The target is a host attachment protein from Flavobacterium, or possibly one domain of it: MKNWKKQTGVWIDSSEAVIITLFDGGENVTEIKSGIYYDDEIDKGASSRYGQEAHHYKYGKQNNNQLDHFLDNVISQVKESDELFIFGPAETKTKLHQKIYDEHLIDYRKLKSVQATNKMTPSEILANVKEFYKN

The starting binder is a nanobody (VHH): QVQLQESGGGLVQPGGSLRLSCTASESISSLNFVGWYRQISGKERELVARIFIPPGLPDYSDSVKGRFTITRDNTKNTVYLQMNSLKRGDTAVYYCNALPSGSSRGGEIWGQGTQVTVSS

Computed backbone of the complex, before any changes:
Amino acid sequence: MKNWKKQTGVWIDSSEAVIITLFDGGENVTEIKSGIYYDDEIDKGASSRYGQEAHHYKYGKQNNNQLDHFLDNVISQVKESDELFIFGPAETKTKLHQKIYDEHLIDYRKLKSVQATNKMTPSEILANVKEFYKN
Amino acid sequence: QVQLQESGGGLVQPGGSLRLSCTASESISSLNFVGWYRQISGKERELVARIFIPPGLPDYSDSVKGRFTITRDNTKNTVYLQMNSLKRGDTAVYYCNALPSGSSRGGEIWGQGTQVTVSS
């Protein structure tokens, strides 16, 4: 039996998740990388003009599998939380919400909010989680 | 700021239906979610149904799943709770609640409540 609620916030975009769990007088911070690479960041000059169709198909299938694995990893990190708050700047937060919903992965009473936000620095993410759970 | 006005409560026989309405004083697109709690006499207030405005996903408690449906009408700033196959155990005061977008969890707002009585 816990003395304190584990209050968790998840900031998530297509590249990473930052998971912050607040507890009595402290916080735990976990970062998970999605492993999804966007070709134009790595190889702009070579592939952007000529391989778009084949490249898009190949990366699309790989990225969908990687996205699903990434979302599973995030969910596994928050299953023991008492309260959950999800936020982020991209569609990834919506995909996480939908996966939790469709697969019944987390008790609906634990999910407190899912909010669109701008891209944030790590310190802004921590501040936002603390502010959300502040009385 | 946002105020919630409930209506549609009343007396109904077991097996009957009622529709509750919750109208917001501002656009419901400015809300993260709108939902319904109920308080059965002698018990703690419990979540009945909630709809996240984006992306439109509804949650239902196990006791009402399959019998109650939560829907929204953005043009009327209204969320409805359609309650079918009502049972005596559904007798309660039903409260609308919402969370404004961008608010901390302490920013939840509540309506005044509406009585639903299922009696034969």

The site on the target spans helical residues, including T94, H97, Q98, Y101, Y108, F132 and Y133, strand residues such as E83 and S113 to Q115, and loop residues K5, L111, K112, K134 and N135. Numbering runs sequentially along each chain and follows no antibody scheme. All structures and binding effects here are calculated, and none is measured. Each candidate is built from and compared with the parent sequence, the best design so far.

Problem 1. In the binder's CDR1, F33->R exchanges an aromatic ring for a positive charge. What is the effect?

Solution. The predicted effect is strongly negative. F33 only grazes target K112, and with arginine the binder has no reliable pose. Repulsion from that lysine is a plausible cause, as is the loss of a ring that may support the binder's own loops.

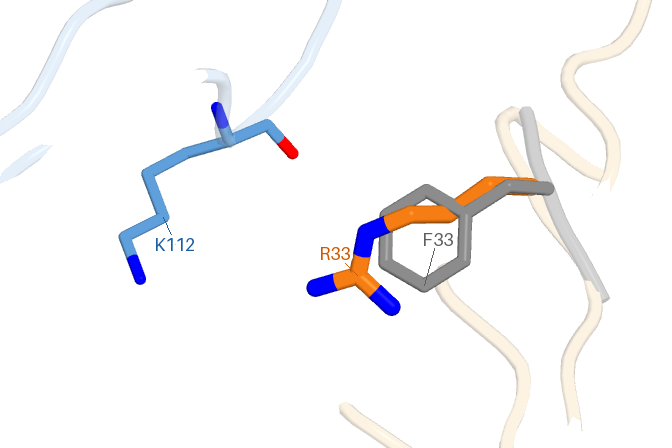
F33->R is overlaid on the parent's pose near target K112, with the old side chain gray, the new one orange and target residues blue. These views use one predicted model apiece and draw its polar contacts as dashes; a bond that most other predictions lack is treated as absent in the text.

Problem 2. How do L99->I and S104->G, both in the binder's CDR3, fare together?

Solution. The calculation strongly disfavors the pair. L99 lightly touches target K112, S113, Q115 and F132, whereas isoleucine reaches only K112. S104 rests against target F132, which glycine merely brushes. New packing elsewhere, of binder R50 on target Y108 and binder R105 on target E83, does not compensate. Thinner CDR3 contact may be responsible, but neither substitution is tested alone.

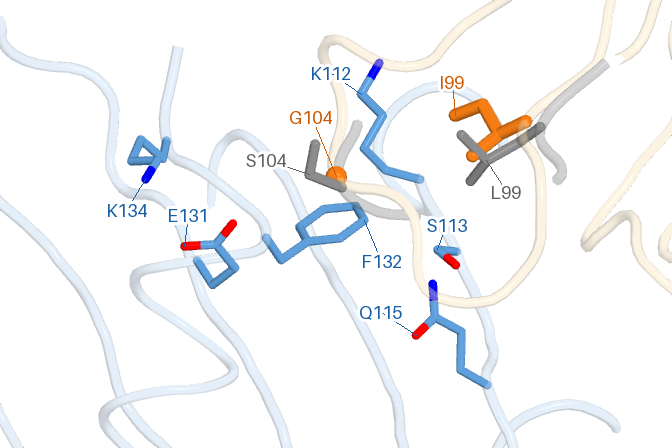
L99->I and S104->G are shown with target K112, S113, Q115 and F132.

Problem 3. What follows from R50->I in the binder's CDR2?

Solution. This candidate is heavily disfavored by the calculation. R50 hydrogen-bonds to the backbone of target Y108 and L111, while the isoleucine variant cannot be placed with confidence. A short hydrocarbon side chain cannot donate those bonds, which probably explains the loss.

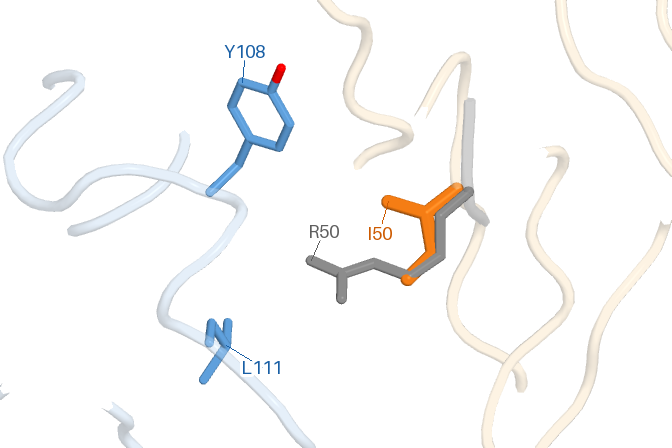
R50->I is superimposed on the parent's pose beside target Y108 and L111.

Problem 4. G106->S adds a small polar side chain to the binder's CDR3. Does it matter?

Solution. The predicted effect is about neutral, and the parent sequence stays. Glycine skims target N135, and serine skims K134 instead. One marginal contact seems to be worth about as much as the other.

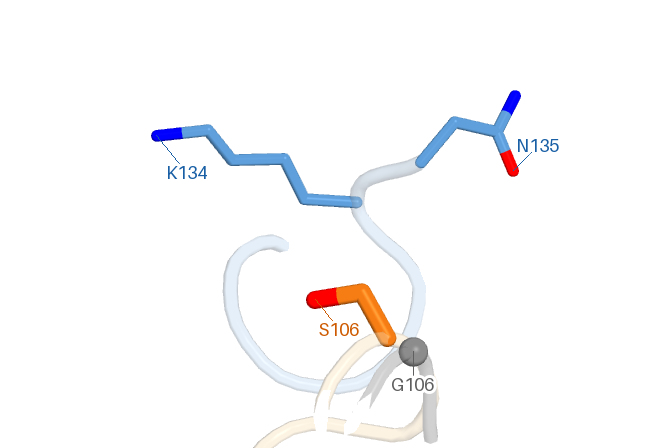
G106->S appears with target K134 and N135.

Problem 5. What does F52->Q, a change from ring to amide, do in the binder's CDR2?

Solution. It has a large negative predicted effect. F52 lies against target H97, L111 and S113, and no dependable pose emerges with glutamine. A flexible polar chain is probably a poor replacement for the broad, flat surface that covers this patch.

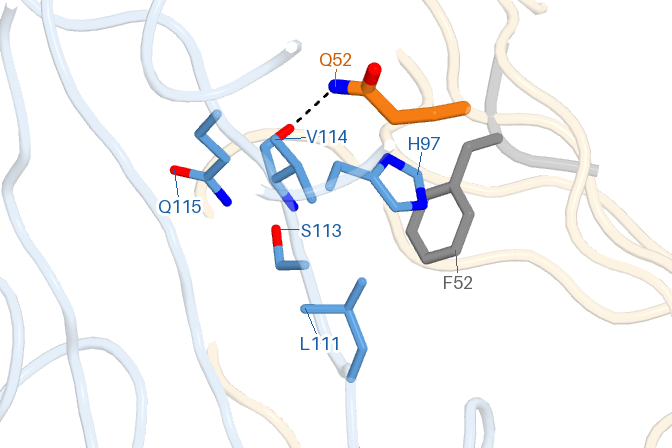
F52->Q is drawn among target H97, L111, S113 and V114.

Problem 6. G106->H puts an imidazole ring in the binder's CDR3. How does it compare with glycine?

Solution. The calculation favors it. Where glycine hardly meets target N135, histidine packs against it and forms a hydrogen bond. Histidine apparently supplies a polar group with the reach that serine lacks. H106 joins the parent sequence.

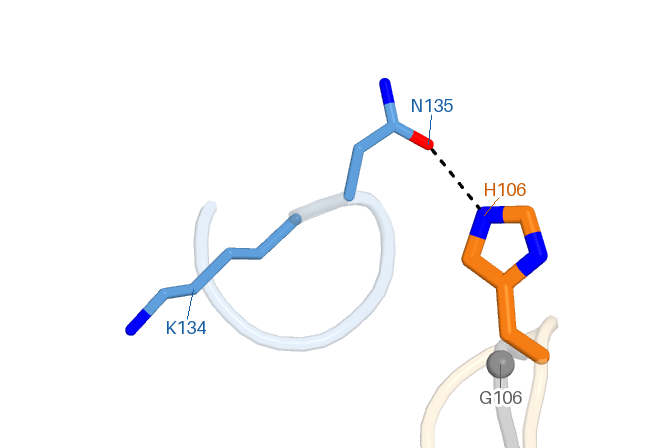
G106->H is shown next to target K134 and N135.

Problem 7. What happens when L99->Y enlarges a side chain in the binder's CDR3?

Solution. The predicted effect is sharply negative. L99 has only glancing contact with target K112 and S113, yet tyrosine leaves the binder without a trustworthy pose. Those contacts explain little, though the position may lack room for a ring.

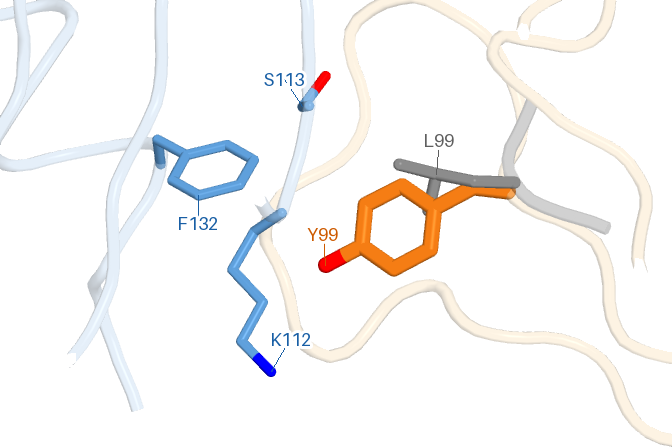
L99->Y is pictured with target K112, S113 and F132.

Problem 8. N32->G removes a side chain from the binder's CDR1. What is the result?

Solution. The substitution is strongly disfavored by the calculation. N32 packs against target S113 and hydrogen-bonds both to it and to the backbone of V114. The glycine variant has no convincing placement, suggesting that the amide anchors the binder to this strand.

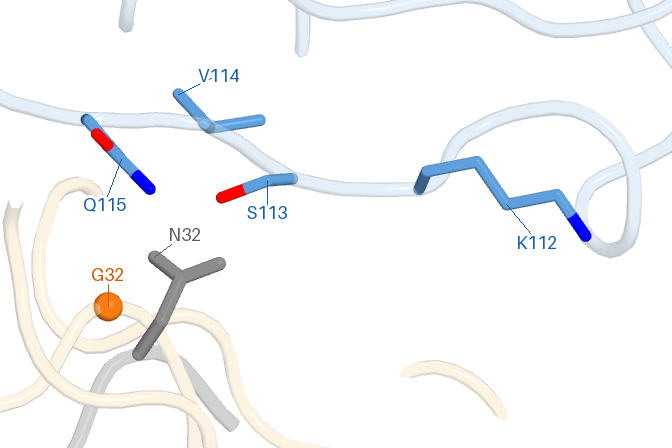
N32->G is seen alongside target K112, S113, V114 and Q115.

Problem 9. How does the binder respond to R50->Y in CDR2 combined with R105->L in CDR3?

Solution. A large negative effect is predicted. R50 bonds to the backbone of target Y108 and L111. R105, although near the like charge of target K5, forms a salt bridge with E83, lies against F132 and Y133, and shares a backbone-to-backbone hydrogen bond with F132. The candidate yields no reliable pose. Losing the polar contacts of either arginine could account for this, and their shares cannot be separated.

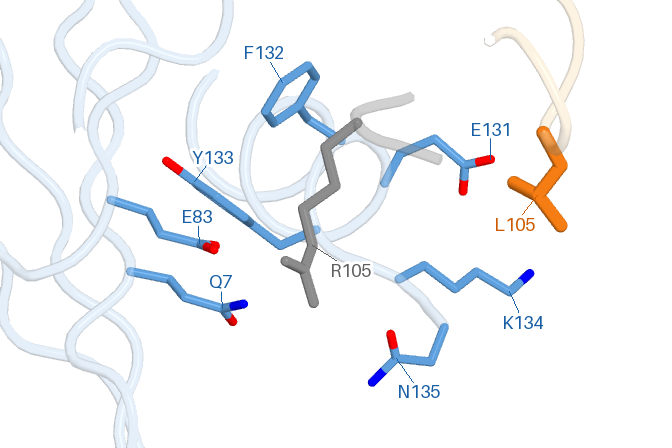
R105->L is overlaid on the parent's pose near target E83, F132 and Y133.

Problem 10. What is the joint effect of F52->L and L57->K in the binder's CDR2?

Solution. The calculation disfavors them by a wide margin. In the parent sequence, F52 covers target H97, L111 and S113, and L57 lies along the helix at H97, Q98 and Y101. The candidate's pose is uncertain. Removing a ring while adding a charge may spoil this shared packing surface, though either change could dominate.

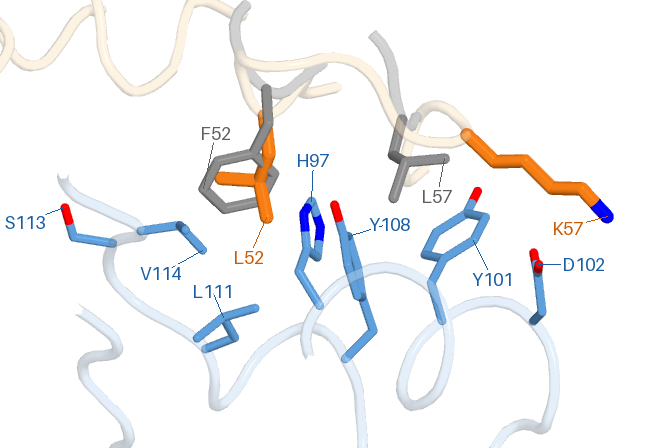
F52->L and L57->K appear with target H97, Y101, L111 and S113.

Problem 11. N32->S shortens this CDR1 side chain of the binder but keeps it polar. How does it fare?

Solution. Its predicted effect is strongly negative. Serine retains a hydrogen bond to target S113 but loses the packing there and the bond to the V114 backbone. Binder R105 also ceases to sit near target K5, which does not rescue the candidate. Asparagine's ability to engage both strand residues seems to matter.

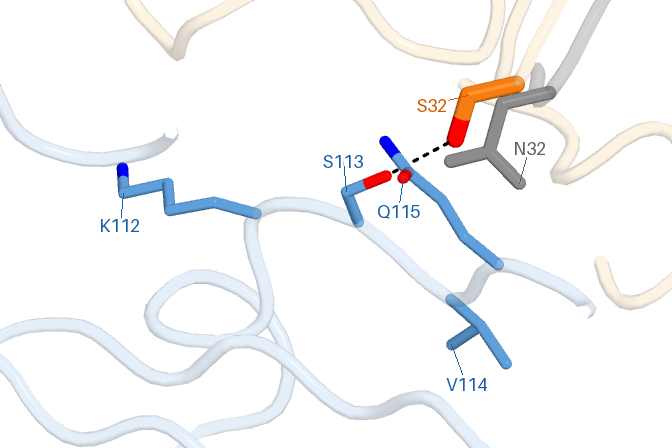
N32->S is drawn beside target S113 and V114.

Problem 12. What does F52->I, which brings a branched aliphatic side chain, do to the binder?

Solution. The candidate is strongly disfavored by the calculation. The ring's packing against target H97, L111 and S113 gives way to a complex that cannot be modelled confidently. Together with the glutamine result, this suggests that the position needs an aromatic shape and that hydrophobicity alone is insufficient.

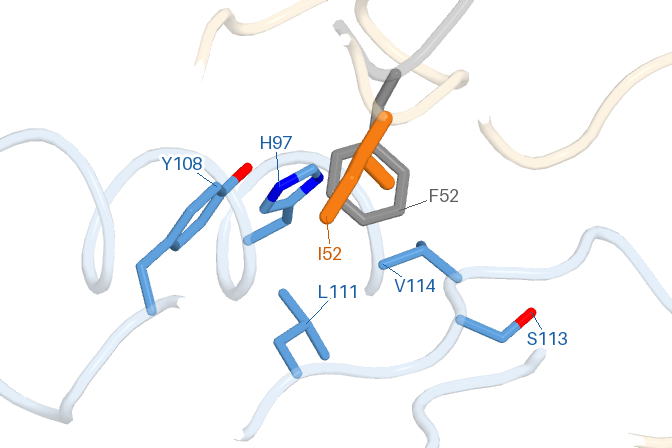
F52->I is shown among target H97, L111, S113 and V114.

Problem 13. R105->K swaps one positive residue for another in the binder's CDR3. What changes?

Solution. The predicted effect is positive. Lysine keeps the salt bridge to target E83, the backbone bond with F132 and the packing against F132 and Y133, and it remains close to K5. These unchanged contacts do not explain the gain. K105 is carried forward with H106.

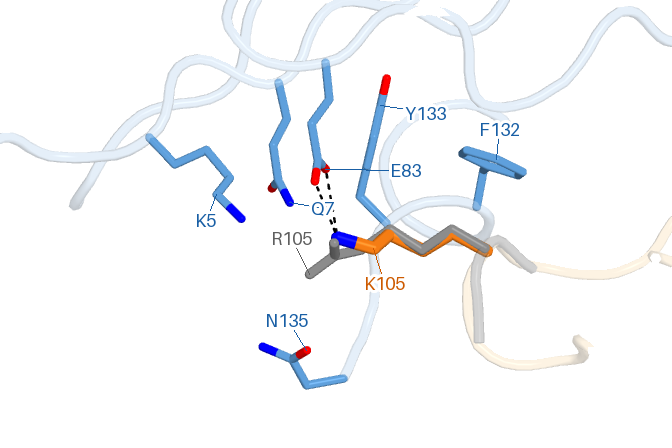
R105->K is pictured with target K5, E83, F132 and Y133.

Problem 14. How does N32->Y, which places a phenol ring in the binder's CDR1, turn out?

Solution. The calculation weighs heavily against it. Tyrosine rests on target Q115 but gives up asparagine's hydrogen bonds to S113 and the V114 backbone. Added packing of binder H106 against target N135 is not enough to offset this. As with glycine and serine, the likely cost is a weakened hold on the strand.

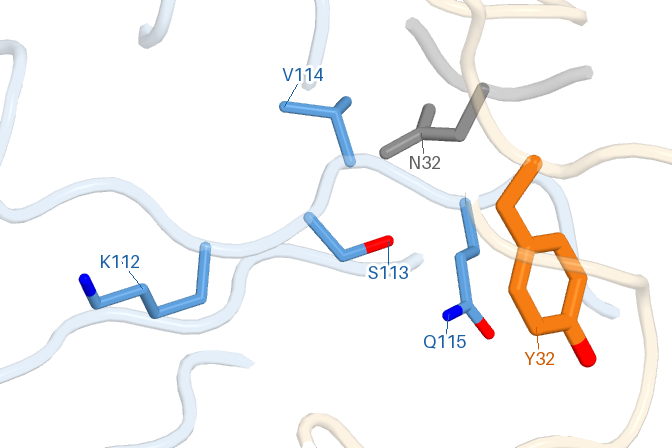
N32->Y appears beside target S113, V114 and Q115.

Problem 15. What comes of pairing D59->Y in the binder's CDR2 with L99->D in its CDR3?

Solution. Together they have a large negative predicted effect. D59 packs against target Y108, L99 grazes K112 and S113, and the candidate has no credible pose. Tyrosine might crowd Y108, or aspartate might put a charge where leucine supports the loop, but the pair leaves the cause unresolved.

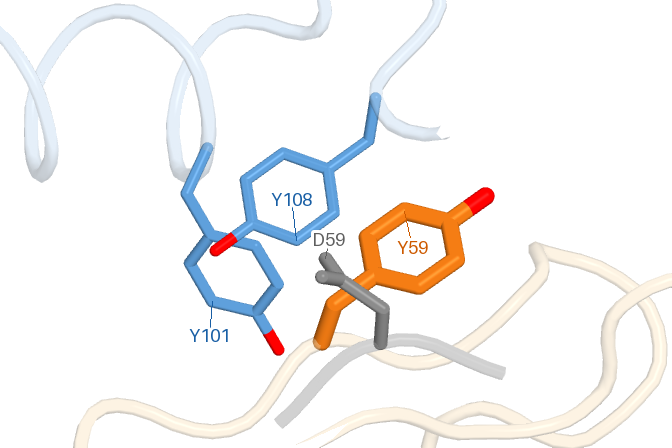
D59->Y is shown with target Y101 and Y108.

Problem 16. G102->M adds a long, flexible side chain to the binder's CDR3. What is the outcome?

Solution. The calculation strongly disfavors it. G102 just reaches target Q115, and methionine finds no lasting target contact. Packing against target Y101 also shifts from binder P58 to D59. The loop may depend on glycine's backbone freedom, although the contacts alone do not establish why the loss is so large.

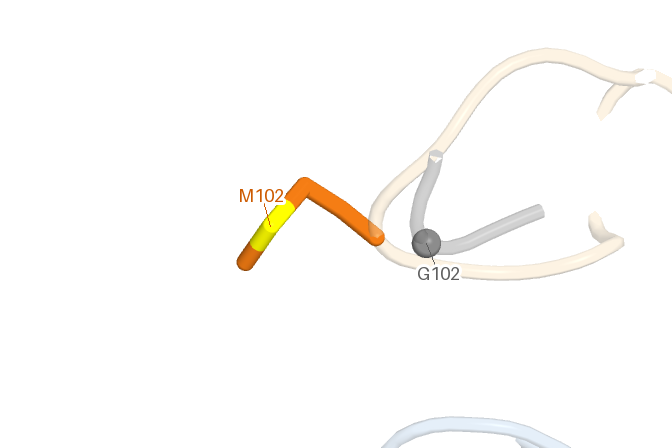
G102->M is shown with the old binder laid onto the new pose and no target residue near enough to draw.

Problem 17. How do F52->Y and P55->L act together in the binder's CDR2?

Solution. The pair is favored by the calculation. Y52 keeps the ring's packing against target H97 and V114, gives up that against L111 and S113, and adds a hydrogen bond to the V114 backbone. L55 sits against target T94, as proline does. Elsewhere, binder F33 gains packing on target K112 and S113, and binder R50 on Y108, while binder P58 loses its packing on Y101. Keeping the ring while adding a hydroxyl is a plausible benefit, but neither substitution can be credited alone. Both enter the parent sequence.

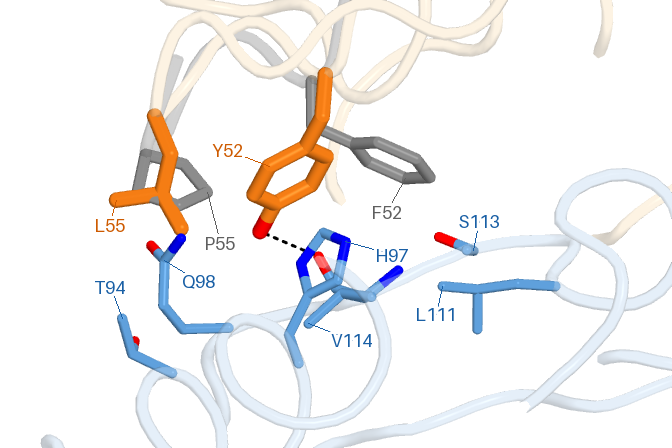
F52->Y and P55->L are drawn with target T94, H97, L111, S113 and V114.

The best design overall carries F52->Y, P55->L, R105->K and G106->H. The calculation strongly favors it over the starting nanobody and models its interface with confidence. Its sequence is: QVQLQESGGGLVQPGGSLRLSCTASESISSLNFVGWYRQISGKERELVARIYIPLGLPDYSDSVKGRFTITRDNTKNTVYLQMNSLKRGDTAVYYCNALPSGSSKHGEIWGQGTQVTVSS

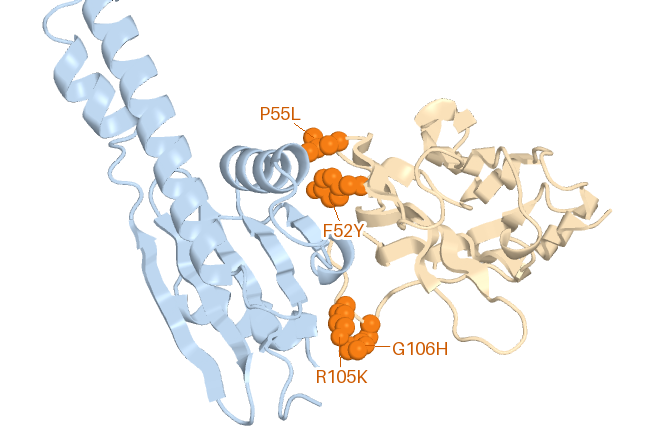
The whole final complex has the target in pale blue, the binder in pale orange and the side chains that differ from the start as orange spheres.

Against this target, the predictions favor a binder that hydrogen-bonds to exposed backbone. Binder N32 supplies an amide for target S113 and the V114 backbone, and binder R50 supplies a long donor for the backbone of Y108 and L111. Binder position 52 does best with an aromatic ring against target H97, with tyrosine favored when paired with leucine at 55. Binder F33, L57 and D59 provide the surrounding packing. In CDR3, the predictions favor a positive residue at 105 facing target E83, with lysine ahead of arginine, and histidine at 106 to reach target N135.

The predictions argue against shrinking or enlarging binder N32, replacing R50 with a hydrophobic residue, removing the ring at 52, or placing a positive charge at 33 beside target K112. They also favor leaving binder L99 and G102 alone: both have little contact with the target, yet added bulk at either carries a large predicted cost.